A nanobody against a bacterial BRCT domain

The starting design is a 119-residue nanobody that lies against a BRCT domain-containing protein from Pseudomonadota, using its CDR loops and one framework face. All structures and binding outcomes here come from calculation, and none is measured.

Target: MRNFNGGEFEFGEILKATKLPLDVPPPDVTVPERSFCFTGTFAYGSRSFCQNAVLKQGGLALNKVTQKLDYLVIGVYATDAWAHSSYGRKIEQAMEYRDRGFPIAIISEDHWVRFV

Starting nanobody: EVQLQESGGGLVQAGGSLRLSCAASGRTISDFDTGWFRQAPGKEREFVAEIEYDDGDTYYADSVKGRFTISRDNAKNTVYLQMNSLKPEDTAVYYCAAKDVTGTGQEYWGQGTQVTVSS

Predicted complex (target, then binder):
């Protein structure tokens, strides 16, 4: 639980919409030449609309979390029914890479929208 | 806006196979992440499999990985679940679901199809 202040964090509990493993403090976002993956449901718009927002500013949109991903952006809306689908799997993979020291930032939609 | 209709359920012996189909109408399934969920009596609905709208990346619950395969045919506007090596624990009502990637993430659900695996 690298970015949490407090208790233990169990695999699978992240997706009950109680607490997300966001980077704390949230880093400034730079879009040109940076890669973004979007998971969850966004108030900003569709997944493709979010992807186009970063593409228009010279960023890259990835459908997968890889060791070279710069930002995982998590949508503001809860997705309890789909918690163990791609939504949760992408969050878990990003946490694993961050724990291993890769420079992946996990950020909220509310933070991301400030920079697009 | 999209209607989902499951078919292909039934009674099958353990070790057998079934293929479920989910026919979509009203809109193209290429606008949706699509998946299968199931609910056994007295249990909560659980995720089974998903295929993502764009590249068709697939995800599976650990309990079905290696036995079940999700696929889609965009020309037929249909999503499939191939279920092999069936076990009595797979007995459930299976639901097709779609999450709209072009809107605000509206979720649409089919009526369900019963799968019963006898020992």
């Amino acid at each position: 639980m690298r970015n949490f202040n407090g208790g233990e964090f169990e695999f699978g509990e992240i997706l009950k919409a109680t607490k997300l493993p966001l980077d704390v403090p949230p880093p400034d976002v730079t879009v040109p030449e940076r890669s973004f993956c979007f998971t969850g449901t966004f108030a900003y718009g569709s997944r493709s609309f979010c992807q186009n927002a970063v593409l228009k500013q010279g960023g890259l949109a990835l459908n997968k979390v890889t060791q070279k991903l710069d930002y995982l952006v998590i949508g503001v809306y809860a997705t309890d029914a789909w918690a163990h689908s791609s939504y949760g799997r992408k969050i878990e993979q990003a946490m694993e890479y961050r724990d291993r020291g890769f420079p992946i930032a996990i950020i909220s939609e509310d933070h991301w929208v400030r920079f697009v | 806006e999209v209607q989902l209709q499951e078919s292909g359920g039934g009674l099958v012996q353990a070790g057998g196979s079934l293929r479920l189909s989910c026919a979509a109408s009203g809109r193209t399934i290429s606008d949706f992440d699509t998946g299968w969920f199931r609910q056994a009596p007295g249990k909560e609905r659980e995720f089974v499999a998903e295929i993502e709208y764009d590249d068709g990346d697939t995800y599976y619950a650990d309990s079905v990985k290696g036995r079940f395969t999700i696929s889609r045919d965009n020309a037929k506007n249909t999503v499939y679940l191939q279920m092999n090596s069936l076990k009595p624990e797979d007995t459930a009502v299976y639901y097709c679901a779609a999450k709209d990637v072009t809107g605000t993430g509206q979720e649409y659900w089919g009526q369900g199809t019963q799968v019963t695996v006898s020992s």

Numbering runs sequentially along each chain, not by an antibody scheme. The binder's D33, E52 and D57 form salt bridges with the target's R47, K90 and K64, while its F37, A97, K99 and W109 gather around target A81 and W82. Edits are always to the binder, and the contact partners named for them belong to the target. Each round modifies the best design so far, called the parent.

Round 1 is Y59D/A98Y. Y59 in CDR2 rests on S86 and R89, and A98 in CDR3 grazes W82. The pair is predicted to be severely damaging. No reliable pose emerges. Aspartate may be a poor substitute for the ring despite the nearby arginine, or tyrosine may crowd position 98.

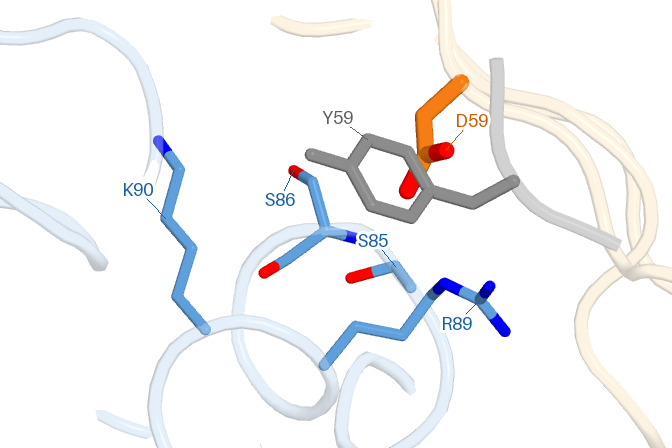
Y59D beside target S86 and R89, with the old side chain gray, the new one orange and target residues blue. In every panel, a dashed line is a polar contact in that particular model; the discussion ignores those that don't recur across predictions.

Round 2 makes T34L/E107D. T34 in CDR1 brushes W82, and E107 in CDR3 hydrogen-bonds to it. Predicted affinity rises, and this becomes the parent. L34 remains marginal, but D107 keeps the W82 bond while also bonding to and packing against T79, so the shorter acid may fit better. Elsewhere, binder Y53 gains a bond to the R47 backbone, while Y59 and D62 lose contact with R89.

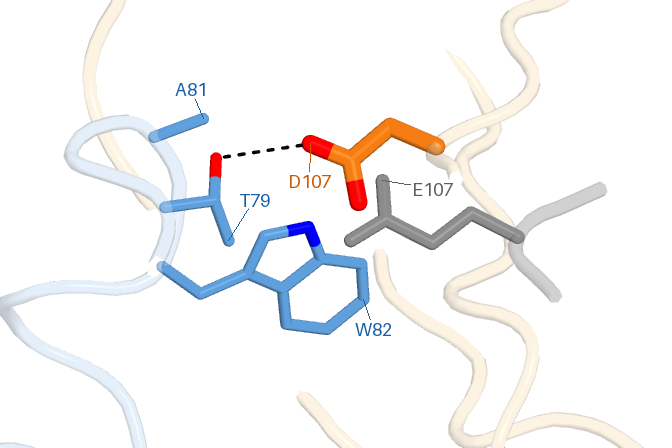
E107D with target T79, A81 and W82.

Round 3 tries E52W/Y59W in CDR2. E52 forms salt bridges with R47 and K90 and hydrogen-bonds to S86, against which Y59 lies. The calculation strongly disfavors the variant and cannot place it with confidence. Losing the acid between two positive charges is a likely cause, though either bulky indole could also clash.

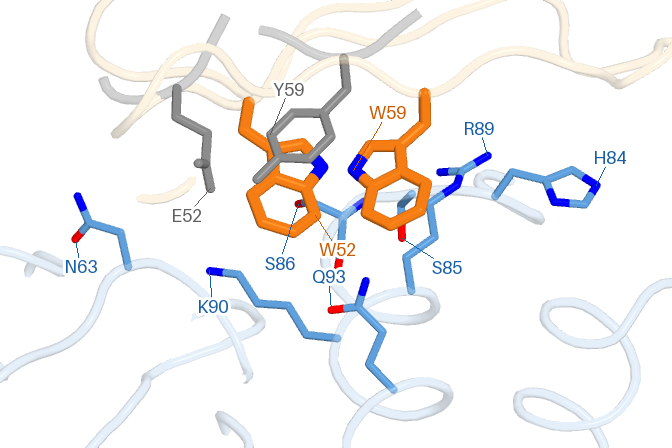
E52W/Y59W near target S86, R89 and K90.

Round 4 pairs E52W with Y53T. Beside E52 and its salt bridges, Y53 lies along S46 and R47, hydrogen-bonding to S48 and the local backbone. Predicted affinity falls steeply, with no dependable pose. The edits remove both a charge and a broad ring from around R47, and either could matter.

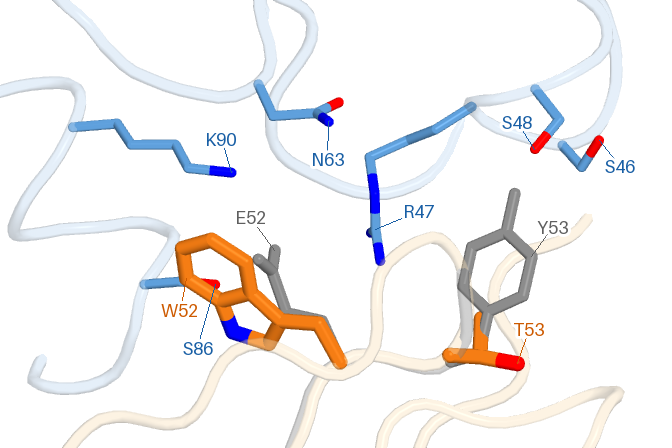
E52W/Y53T overlaid on the parent's pose, with target S46, R47, S48 and K90.

Round 5 is K99R alone, at a CDR3 lysine that packs against W82. The modelled interaction gets stronger, and the edit is kept. R99 touches T41 as well as W82. Its longer reach and flat guanidinium group apparently add enough packing to outweigh the like charge of nearby target R47.

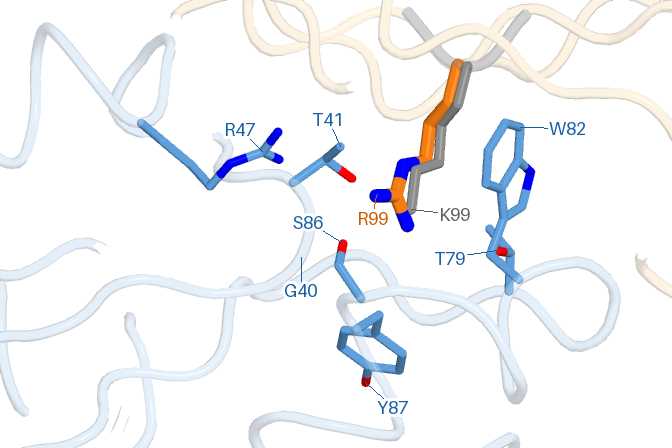
K99R among target T41, R47 and W82.

Round 6 combines A97M with R99K. Both parent residues sit against W82, and R99 also reaches T41. This is predicted to be very damaging, and no convincing complex forms. Since the round 2 design docks with K99 and differs only at position 97, methionine is the evident problem, probably too large for the space beside W82.

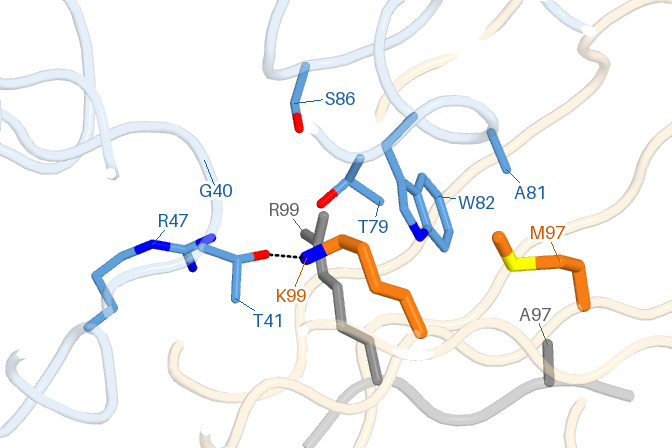
A97M/R99K near target T41, A81 and W82.

Round 7 introduces D55L/D57Y in CDR2. D55 hydrogen-bonds to N63, while D57 has no steady partner in this parent. The calculation favors the pair, and both edits carry forward. L55 only skims N63, but Y57 packs against N63 and K64. Trading an idle acid for a ring that covers surface plausibly explains the gain, though neither edit is tested alone.

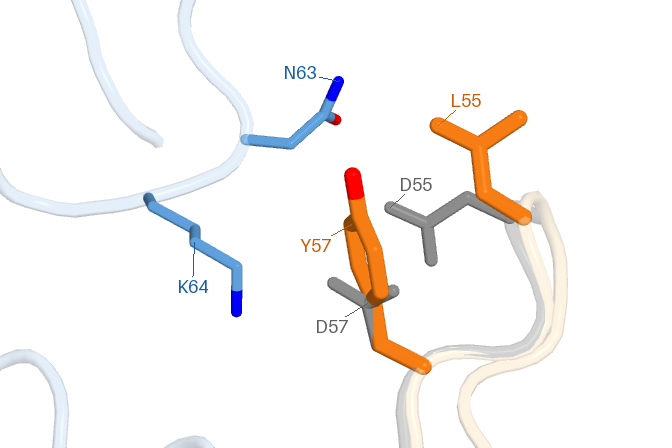
D55L/D57Y with target N63 and K64, the old binder overlaid on the new pose.

Round 8 is Y57W/R99Y, replacing the ring on N63 and K64 and the arginine on T41 and W82. The modelled interaction gets much weaker, and the pose becomes uncertain. A rigid tyrosine may not follow arginine's path past W82, or tryptophan may be too wide at 57.

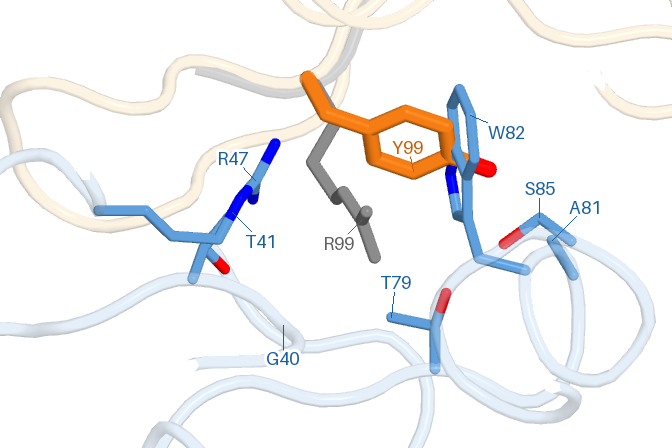
R99Y overlaid on the parent's pose, with target T41, R47 and W82.

Round 9 makes E50T/R99H. E50 in CDR2 contacts W82 and S85 and hydrogen-bonds to the side chain and backbone of S86, while R99 spans T41 and W82. Predicted affinity drops sharply. There is no trustworthy pose, perhaps because both replacements are too short to reach those partners.

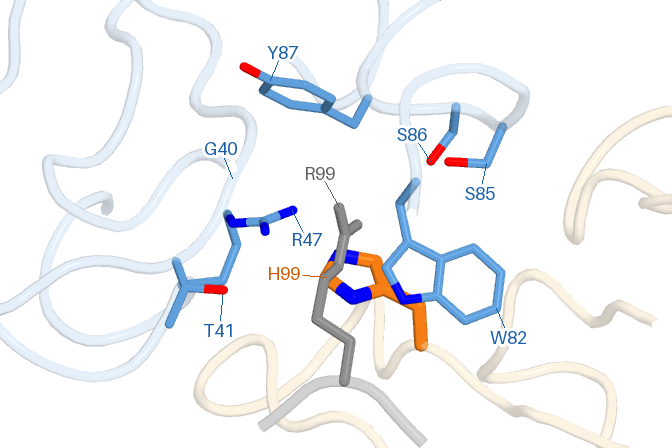
R99H near target T41, R47 and W82.

Round 10 tries D33Y/V101N. D33 in CDR1 pairs with R47, and V101 in CDR3 makes a backbone-to-backbone hydrogen bond with S46. The variant is heavily disfavored by the calculation, which finds no firm placement. Asparagine could in principle keep a backbone bond, so losing the salt bridge is the more obvious suspect.

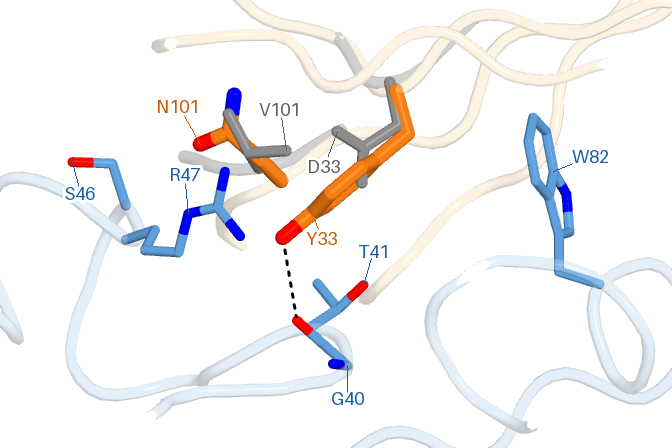
D33Y/V101N beside target S46 and R47.

Round 11 is E52L/G105Q. E52 holds R47, K90 and S86, and G105 in CDR3 lightly touches T41 and Y77. The edits are predicted to be highly damaging, leaving no reliable pose. Leucine offers neither charge nor hydrogen bonds to this polar site, and a side chain at 105 may also disturb the loop.

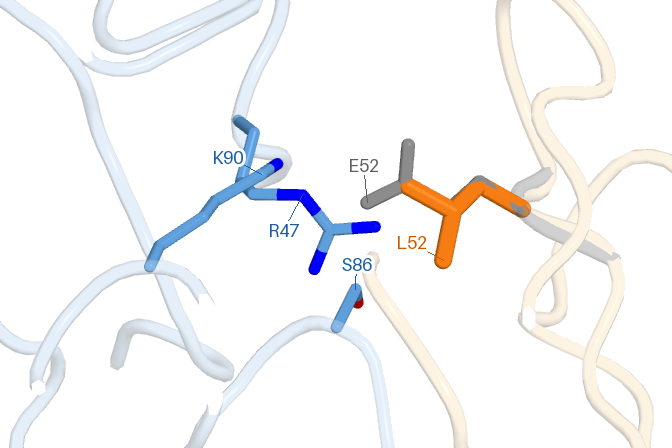
E52L overlaid on the parent's pose, with target R47, S86 and K90.

Round 12 makes L55I/D107E. L55 grazes N63, and D107 hydrogen-bonds to T79 and W82. Predicted affinity falls a long way, although the binder still docks. I55 packs against N63, but E107 bonds only to T79, and binder Y53 loses its packing on S46. Together with round 2, this suggests that aspartate's length lets it serve both partners, though isoleucine may share the blame.

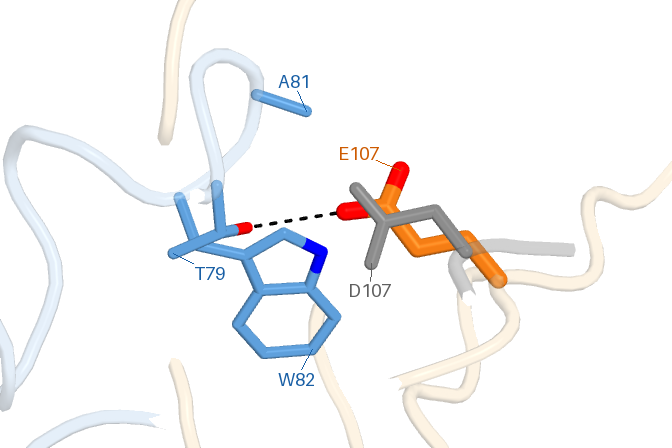
D107E with target T79, A81 and W82.

Round 13 introduces Y59E/R99E. Y59 packs against S86 and R89 in this parent, and R99 against T41 and W82. The calculation disfavors the pair by a wide margin and settles on no pose. Each acid would lie near a target arginine, but charge matching apparently cannot replace the packing lost at one or both sites.

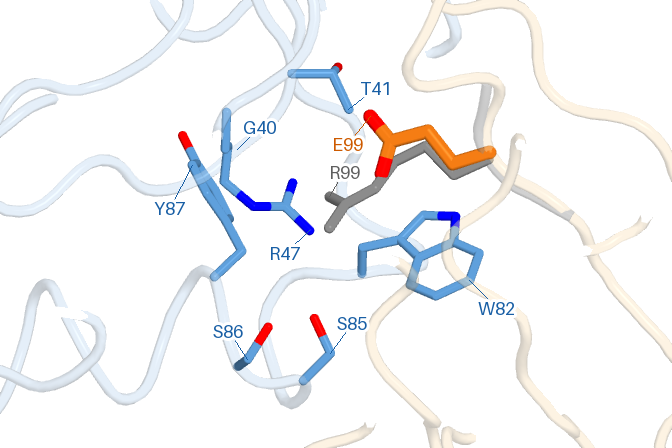
R99E overlaid on the parent's pose, with target T41, R47 and W82.

Round 14 is L34G/E52D. L34 has only a glancing contact with W82, whereas E52 bridges R47 and K90. The modelled interaction weakens greatly, with no credible pose. Aspartate keeps the charge but may fall short of its partners, and glycine could loosen the base of CDR1.

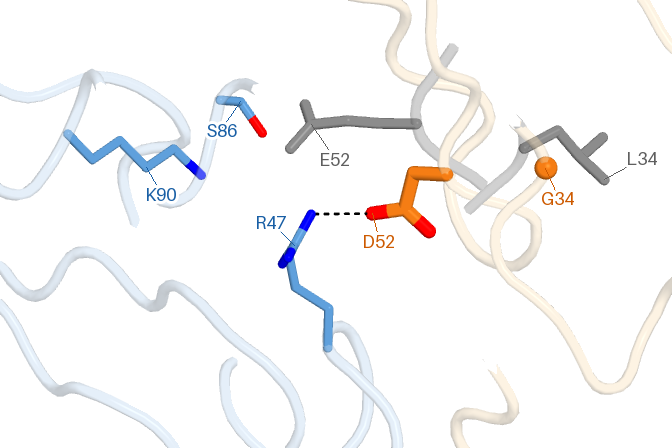
L34G/E52D, with target R47, S86 and K90.

Round 15 tries G35P/Y108R. G35 in CDR1 just reaches W82, and Y108 in CDR3 has no stable contact. Predicted affinity plunges, and the binder cannot be confidently placed. The contacts do not explain this, though proline might distort the strand facing W82.

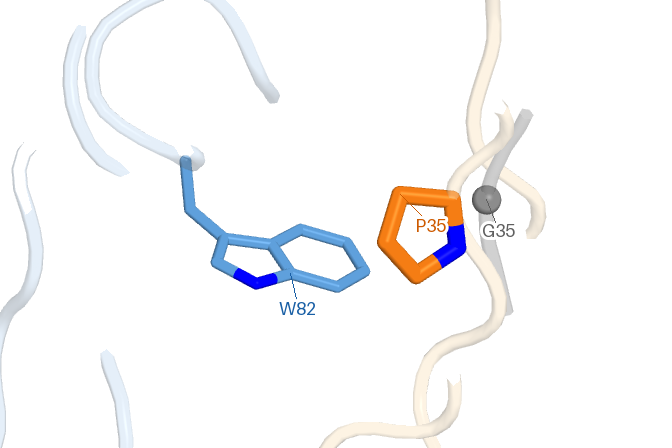
G35P overlaid on the parent's pose, beside target W82.

Round 16 is the single edit G103L, at a CDR3 glycine whose backbone hydrogen-bonds to Y77. It is predicted to be strongly damaging. A pose remains, but L103 loses that bond and merely brushes F42, A43 and Y77. The binder also loses packing of Y53 on S46, Y59 on R89 and R99 on T41. The loop probably needs glycine's small size or backbone freedom to seat properly.

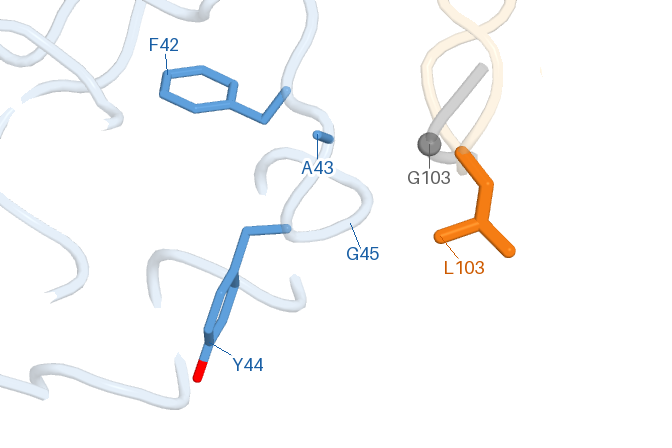
G103L near target F42, A43, Y44 and G45.

Round 17 makes L55T/T104R. L55 skims N63, and T104 in CDR3 lightly touches E10 and Y77. The pair is predicted to be advantageous and is retained. T55 packs against N63, and binder D54 gains a salt bridge with R47, while Y57 lets go of N63. R104 only grazes Y77. The gain may come from CDR2 resettling, since packing at 55 also appears in round 12 without a benefit to that variant.

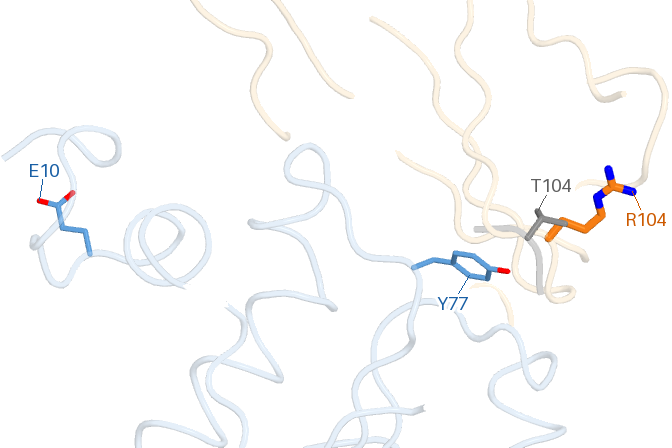
T104R with target E10 and Y77.

The round 17 design is the best overall, with a confidently modelled interface and a predicted affinity far above that of the start. It carries T34L/D55T/D57Y/K99R/T104R/E107D.

Final nanobody: EVQLQESGGGLVQAGGSLRLSCAASGRTISDFDLGWFRQAPGKEREFVAEIEYDTGYTYYADSVKGRFTISRDNAKNTVYLQMNSLKPEDTAVYYCAARDVTGRGQDYWGQGTQVTVSS

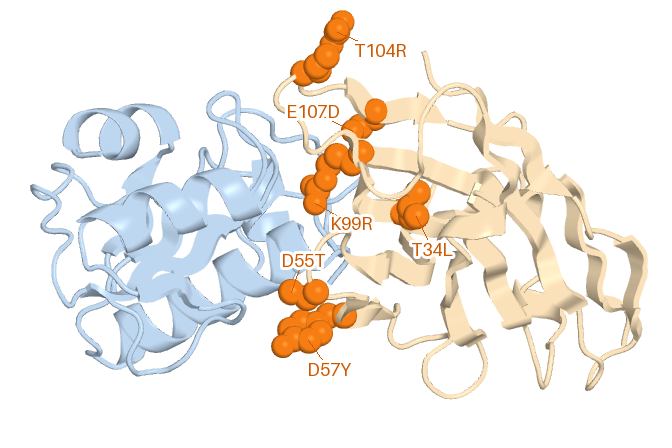
The final complex, with the target pale blue, the binder pale orange and side chains that differ from the start as orange spheres.

The predictions favor a binder that holds two regions of this target. Around target R47, S86 and K90, they favor acids at binder positions 33, 50, 52 and 54, with tyrosines at 53 and 59 to pack alongside. Every variant that replaces E52 loses its pose, even with aspartate, though each carries a second edit. Around target W82, they favor close fit: a small alanine at 97, arginine at 99 reaching T41, aspartate at 107, and the framework aromatics F37, F47 and W109 covering A81, W82, H84 and S85.

The edge at target N63 and K64 looks more adaptable, with binder T55 and Y57 in the best-predicted combination. The calculations argue against added bulk at 97 or 103, and more tentatively against proline at 35, removing the central acids, or trading the packing at 59 and 99 for charge complementarity alone.